Antibody Fv variants against a Chitinophaga TPR repeat-containing protein

The target was a TPR repeat-containing protein from Chitinophaga: MLNMVLELSPNDGVAYNNRGYVKYKKNDLKEALKDIERAIKYYPANSYAFRNRALIYFAMKQPDKACVDLQRAIQLGFTPMYGNEVQELLEKHCLLNGTH

The starting Fv, with its heavy (H:) and light (L:) chains each numbered sequentially, was: VH: DVQLQESGPSLVKPSQTLSLTCSVTGDSIRYGLWSWIRKFPGNRLEYMGFVNPVGVTDYNPSLKSRISITRDTSKNQYYLDLNSVTTEDTATYYCANLDYGYWGQGTLVTVSA VL: DIVLTQSPATLSVTPGNSVSLSCRASQSVLTALHWYQQKSHESPRLLIKYADELESGIPSRFSGSGSGTDFTLSINSVETEDFGMYFCQQGYKDPWTFGGGTKLEIK

All structures and binding outcomes described here were predicted by computation, and none was measured.

The first variant combined H:L33→F and L:Y92→V. Next to the starting design, it was predicted to bind the target far worse. H:L33 had rested against target R72, Q75 and L76, while L:Y92 had covered target V68, Q71 and L96 and hydrogen-bonded to Q71 through its backbone. The variant could not be placed reliably on the target. Crowding by phenylalanine and loss of the tyrosine ring were both plausible causes, and neither swap was kept.

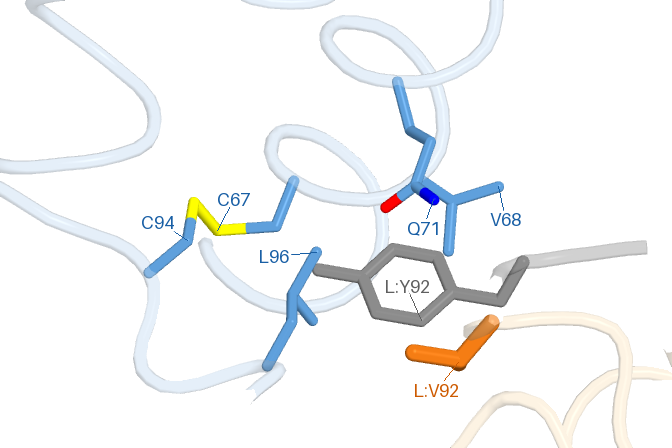
L:Y92→V is shown near target V68, Q71 and L96, with the old side chain gray, the new one orange and target residues blue. Here and below, any dashes link polar atoms that lie close in one sampled model; the text goes by what most predictions agree on, which may be fewer bonds.

Where H:P53→R was made in CDR-H2, predicted affinity fell steeply. The proline had lain against target L76, and no dependable binding mode emerged with arginine. A long, charged side chain was probably a poor substitute for a compact ring beside leucine, and proline was retained.

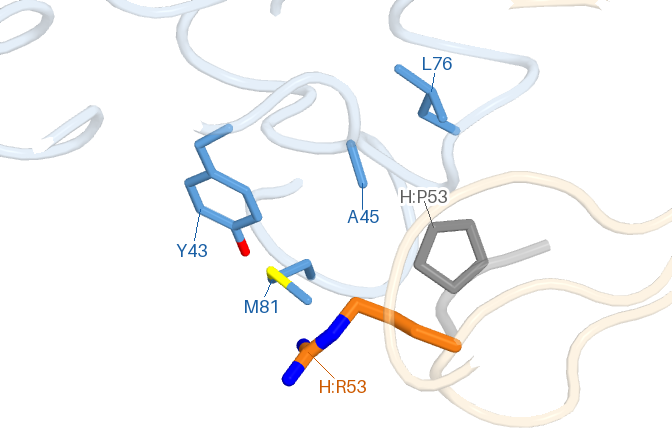
H:P53→R is overlaid on the earlier design's pose beside target Y43, A45, L76 and M81.

Engineered into the starting design, the H:L33→I swap tightened modelled binding. Isoleucine kept this CDR-H1 position in contact with target Q75 and L76 but no longer reached target R72. The contacts alone did not explain the gain, although the β-branched side chain may have fitted the site better. This variant became the working design.

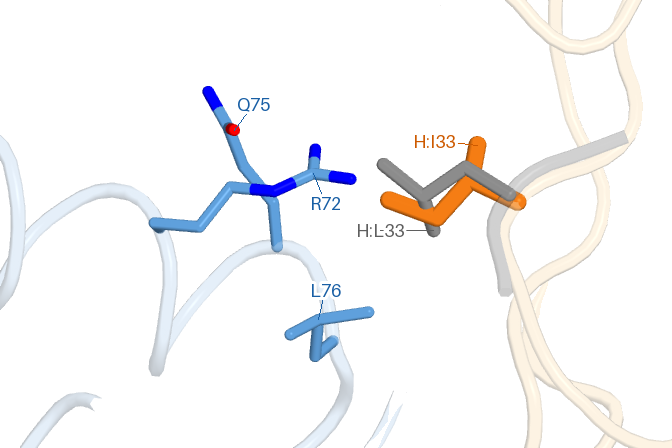
H:L33→I is shown with target R72, Q75 and L76.

The variant carrying H:D99→M and L:L30→P, set against the working design, was a far weaker predicted binder. H:D99 had formed a salt bridge with target R72, and L:L30 had met target D64, C67 and V68. The new complex was too uncertain to interpret. Methionine removed the pairing charge and proline may have distorted CDR-L1, but the effects were not separated. Both swaps were dropped.

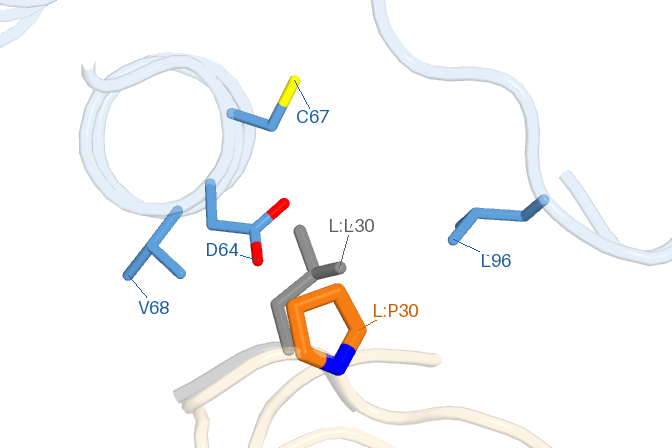
L:L30→P is overlaid on the earlier design's pose beside target D64, C67 and V68.

A variant with H:Y31→R, H:V56→Q, H:Y100→A and L:Y92→W probably bound more strongly, according to the prediction. H:Q56 settled against target P80, which valine had only grazed. L:W92 kept the contacts with target V68 and Q71, including the backbone hydrogen bond, and met target C67 in place of L96. H:R31 gave up the tyrosine's contact with target Y43 and merely brushed A45, while H:A100 lost the contact with target P44. No single swap could be credited, and all four entered the working design.

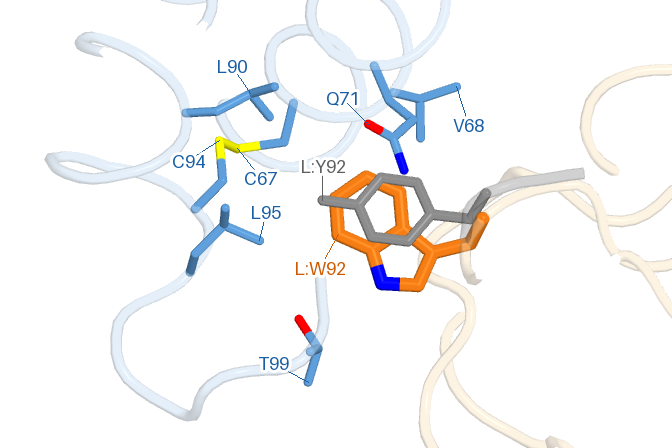
L:Y92→W is shown with nearby target residues, including C67, V68 and Q71.

The next variant made the reversions H:I33→L and L:W92→Y. Next to the working design, it was predicted to bind about equally well. H:L33 touched target Q75 and L76 as isoleucine had. L:Y92 lost target C67 but added a backbone hydrogen bond to Q75, and L:W96 gained contact with target R72. This suggested that the swaps at H:31, H:56 and H:100 together sustained the advantage over the start. The working design kept H:I33 and L:W92.

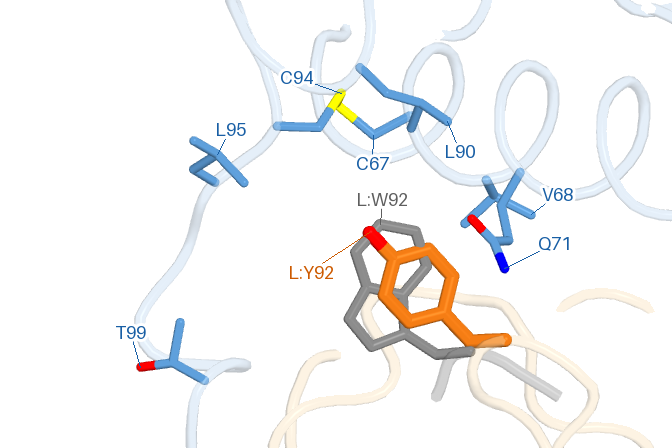
L:W92→Y is shown with nearby target residues, including C67, V68 and Q71.

Where H:N52→D, H:P53→I, L:T31→N and L:A32→L were made together, computed affinity dropped sharply. H:N52 had hydrogen-bonded to the backbone of target Q75 and, like H:P53, had leaned on target L76. L:A32 had sat against target V68, which L:T31 only skimmed. No trustworthy complex was obtained. A disturbed CDR-H2 contact or excess bulk beside target V68 could have been responsible, and the set was discarded.

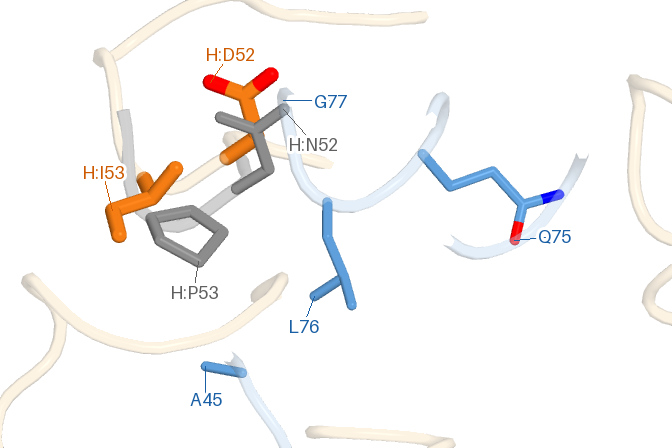
H:P53→I and H:N52→D are overlaid on the earlier design's pose beside target A45, Q75, L76 and G77.

Introduced into the working design, L:T31→L roughly preserved predicted binding. Threonine had made only glancing contact with target V68, whereas leucine reached target D64 and K65. Meanwhile, the neighbouring L:A32 lost its contact with target V68, so gain and loss may have cancelled. Threonine was retained.

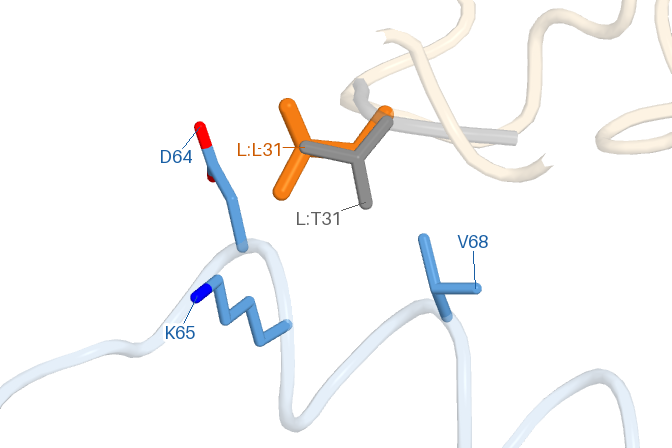
L:T31→L is shown with target D64, K65 and V68.

The variant combining H:N52→V, L:T31→D, L:Y50→F and L:G91→A, set against the working design, was a much weaker binder in the model. Before the swaps, H:N52 and the L:G91 backbone had hydrogen-bonded to target Q75, and L:Y50 had rested on target V68, with L:T31 at its edge. The variant's position on the target was unresolved. Valine could not supply the asparagine's side-chain hydrogen bond, and L:D31 may have been repelled by target D64. Neither explanation was isolated, and no swap was kept.

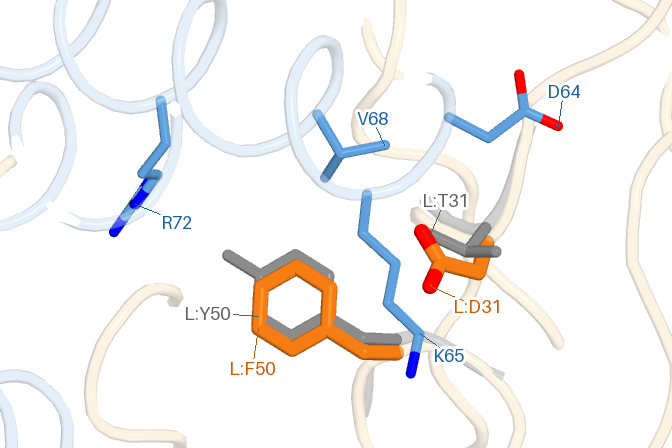
L:Y50→F and L:T31→D are overlaid on the earlier design's pose beside target D64, K65, V68 and R72.

The L:K93→L variant was expected to bind about as strongly as the working design. Lysine had made no lasting contact with the target, and leucine only brushed target Q71 and L95. The position appeared too peripheral for a hydrophobic side chain to add much, and lysine stayed.

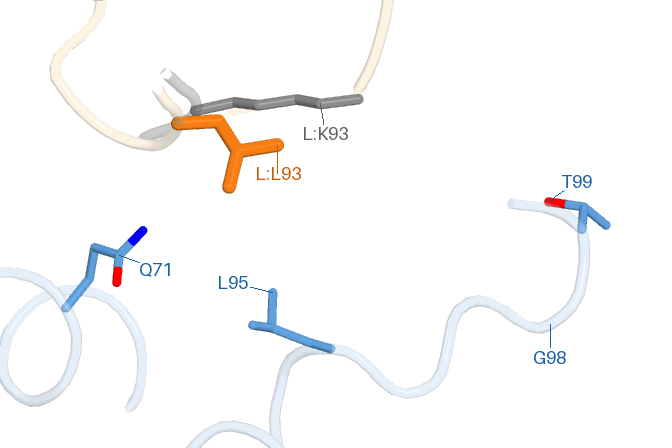
L:K93→L is shown with target Q71, L95, G98 and T99.

H:P53→I was then paired with L:L30→I. Next to the working design, this variant was predicted to bind far worse. L:I30 contacted target D64 and V68 just as leucine had, but H:I53 met target M81 where proline had met L76. That shift made the loss of proline the likelier cause, although a cost from branching at L:30 could not be excluded. Neither swap was carried forward.

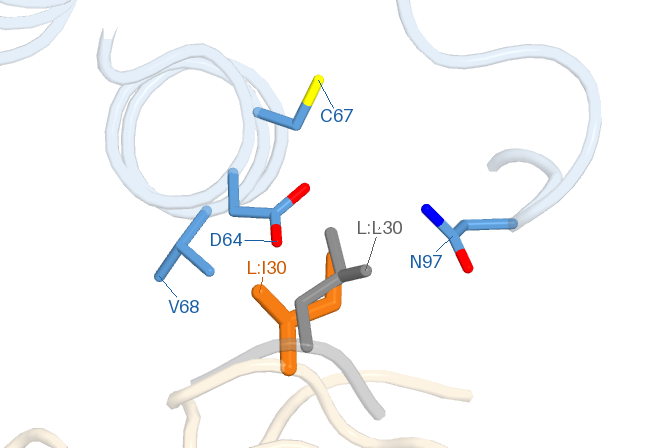
L:L30→I is shown with target D64, C67, V68 and N97.

Where H:N52→D and L:K93→G were made, modelled affinity declined severely, and no credible binding arrangement was found. L:K93 had held no steady contact, whereas H:N52 had touched target L76 and bonded to the Q75 backbone. Aspartate has nearly the shape of asparagine but cannot donate a side-chain hydrogen bond to a backbone carbonyl, which may explain the loss. Glycine might also have loosened CDR-L3. The working design was unchanged.

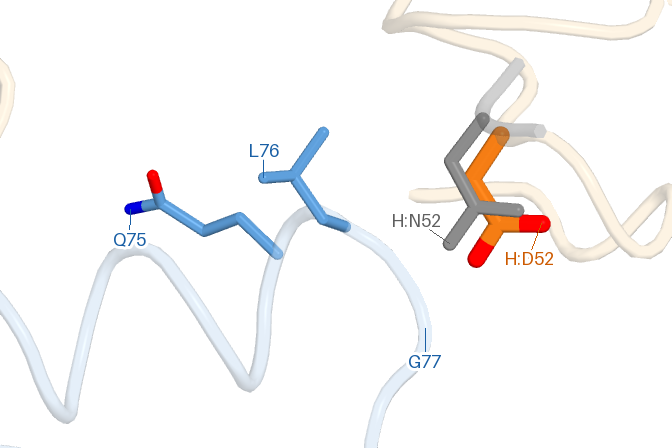
H:N52→D is overlaid on the earlier design's pose beside target Q75, L76 and G77.

Engineered alone into the working design, H:N52→H loosened predicted binding. Histidine still touched target L76, but its hydrogen bond went to the backbone of that residue instead of Q75, and the Fv shifted. L:D52 gained a salt bridge with target K65, and L:W96 reached target R72. However, H:I33 lost target Q75, H:P53 lost target L76, and H:Q56 lost target P80. The larger ring apparently found its bond at the expense of neighbouring heavy-chain contacts, and asparagine was retained.

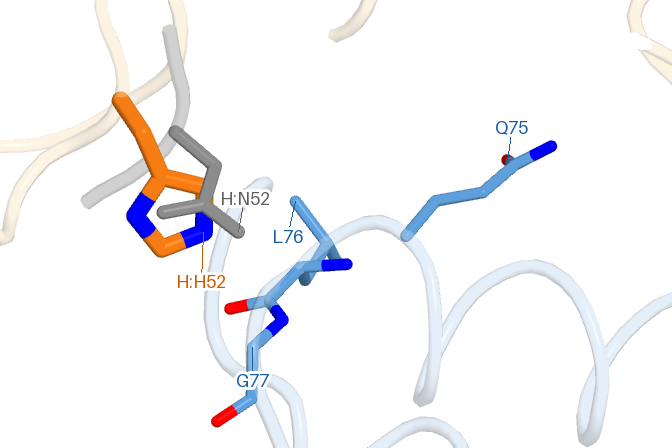
H:N52→H is shown with target Q75, L76 and G77.

The variant with L:G91→S and L:P95→S, set against the working design, was a stronger predicted binder. L:S91 kept the backbone hydrogen bond to target Q75, and L:95 had no steady target contact before or after. Elsewhere, H:N52 ceased to lean on target L76. These contacts did not account for the improvement, which may have come from a change in the shape or flexibility of CDR-L3. Both swaps joined the working design.

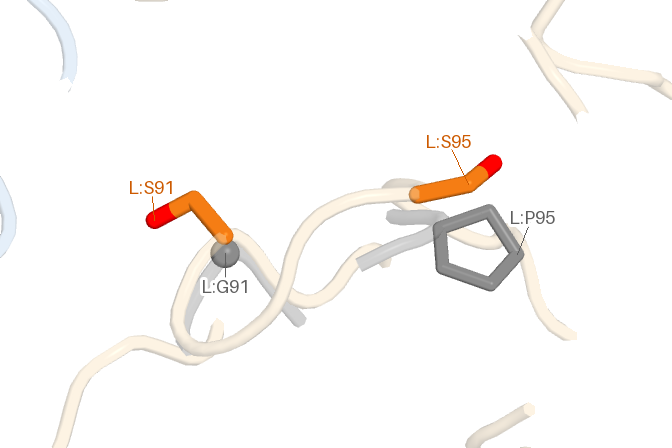
L:G91→S and L:P95→S are shown, with no target residue close enough to be drawn.

The L:K93→R variant probably bound about as strongly as the working design, by the model's estimate. Lysine had now been grazing target Q71, and arginine lay against target G98 instead. The charge was conserved, and the new peripheral contact seemed to contribute little. The swap was not adopted.

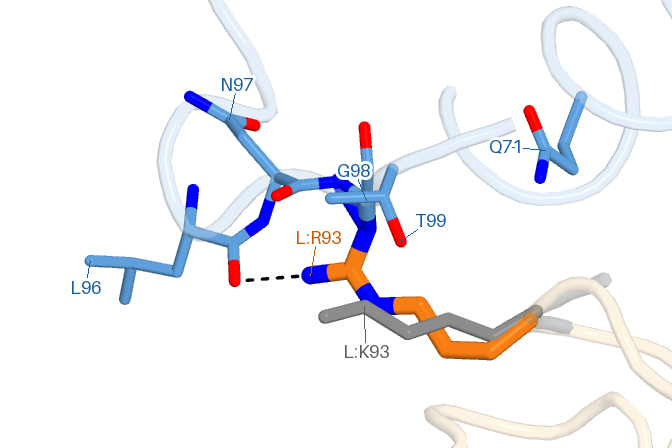
L:K93→R is shown with nearby target residues, including Q71 and G98.

Another variant combined H:N52→Y and L:T31→Y. Next to the working design, it was computed to bind far worse. H:N52 had bonded to the backbone of target Q75, while L:T31 had scarcely reached target V68. The variant had no well-defined placement. In light of the histidine result, a bulky ring at H:52 was a plausible cause, though L:Y31 may have contributed. Both swaps were set aside.

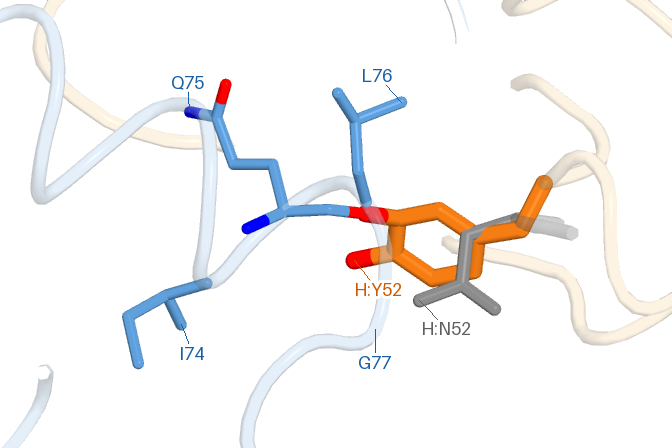
H:N52→Y is shown with target I74, Q75, L76 and G77.

The best design overall carried H:Y31→R, H:L33→I, H:V56→Q, H:Y100→A, L:G91→S, L:Y92→W and L:P95→S. It was predicted to bind far better than the start, with a confidently modelled interface. Its sequence was: VH: DVQLQESGPSLVKPSQTLSLTCSVTGDSIRRGIWSWIRKFPGNRLEYMGFVNPVGQTDYNPSLKSRISITRDTSKNQYYLDLNSVTTEDTATYYCANLDAGYWGQGTLVTVSA VL: DIVLTQSPATLSVTPGNSVSLSCRASQSVLTALHWYQQKSHESPRLLIKYADELESGIPSRFSGSGSGTDFTLSINSVETEDFGMYFCQQSWKDSWTFGGGTKLEIK

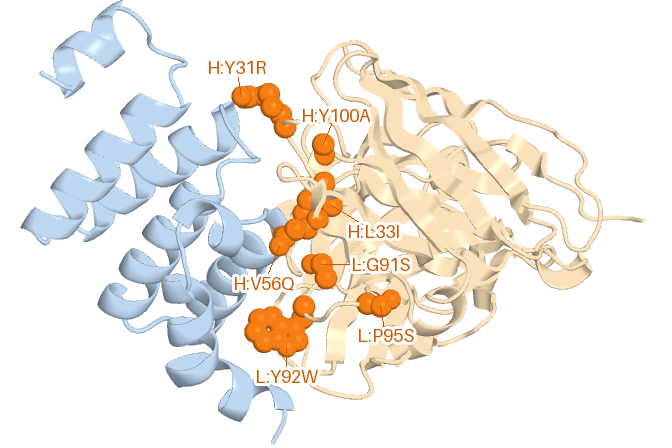
The whole final complex is shown with the target pale blue, the binder pale orange and side chains that differ from the start as orange spheres.

Overall, the predictions favored a binder that covered the helical target surface formed by V68, Q71, R72, Q75 and L76. Target Q75 was the polar centre, bonding through its backbone to H:N52 and also engaging L:D94 and the L:S91 backbone, with H:I33 and L:W96 alongside. The clearest preferences were for a small hydrogen-bonding amide at H:52 and for proline at H:53, against target L76. An aliphatic side chain suited H:33, where isoleucine outperformed leucine in the starting background. The acidic H:D99 paired with target R72, although its contribution was never tested alone.

Around target V68, the favored design placed L:L30, a small L:A32, and the aromatic L:Y50 and L:W92, with tyrosine also serving at L:92. At the other end, H:V54 and H:Q56 met target P80, and H:R31 lay against target Y43 in the final model. The swaps at H:31, H:56 and H:100 were supported only as a group, as were the serines at L:91 and L:95. Extra peripheral contacts from L:31 or L:93 brought no predicted gain. The predictions argued directly against histidine at H:52 and arginine at H:53. Less directly, they disfavored other replacements at those positions, along with combinations that removed the H:99 charge or the L:92 ring.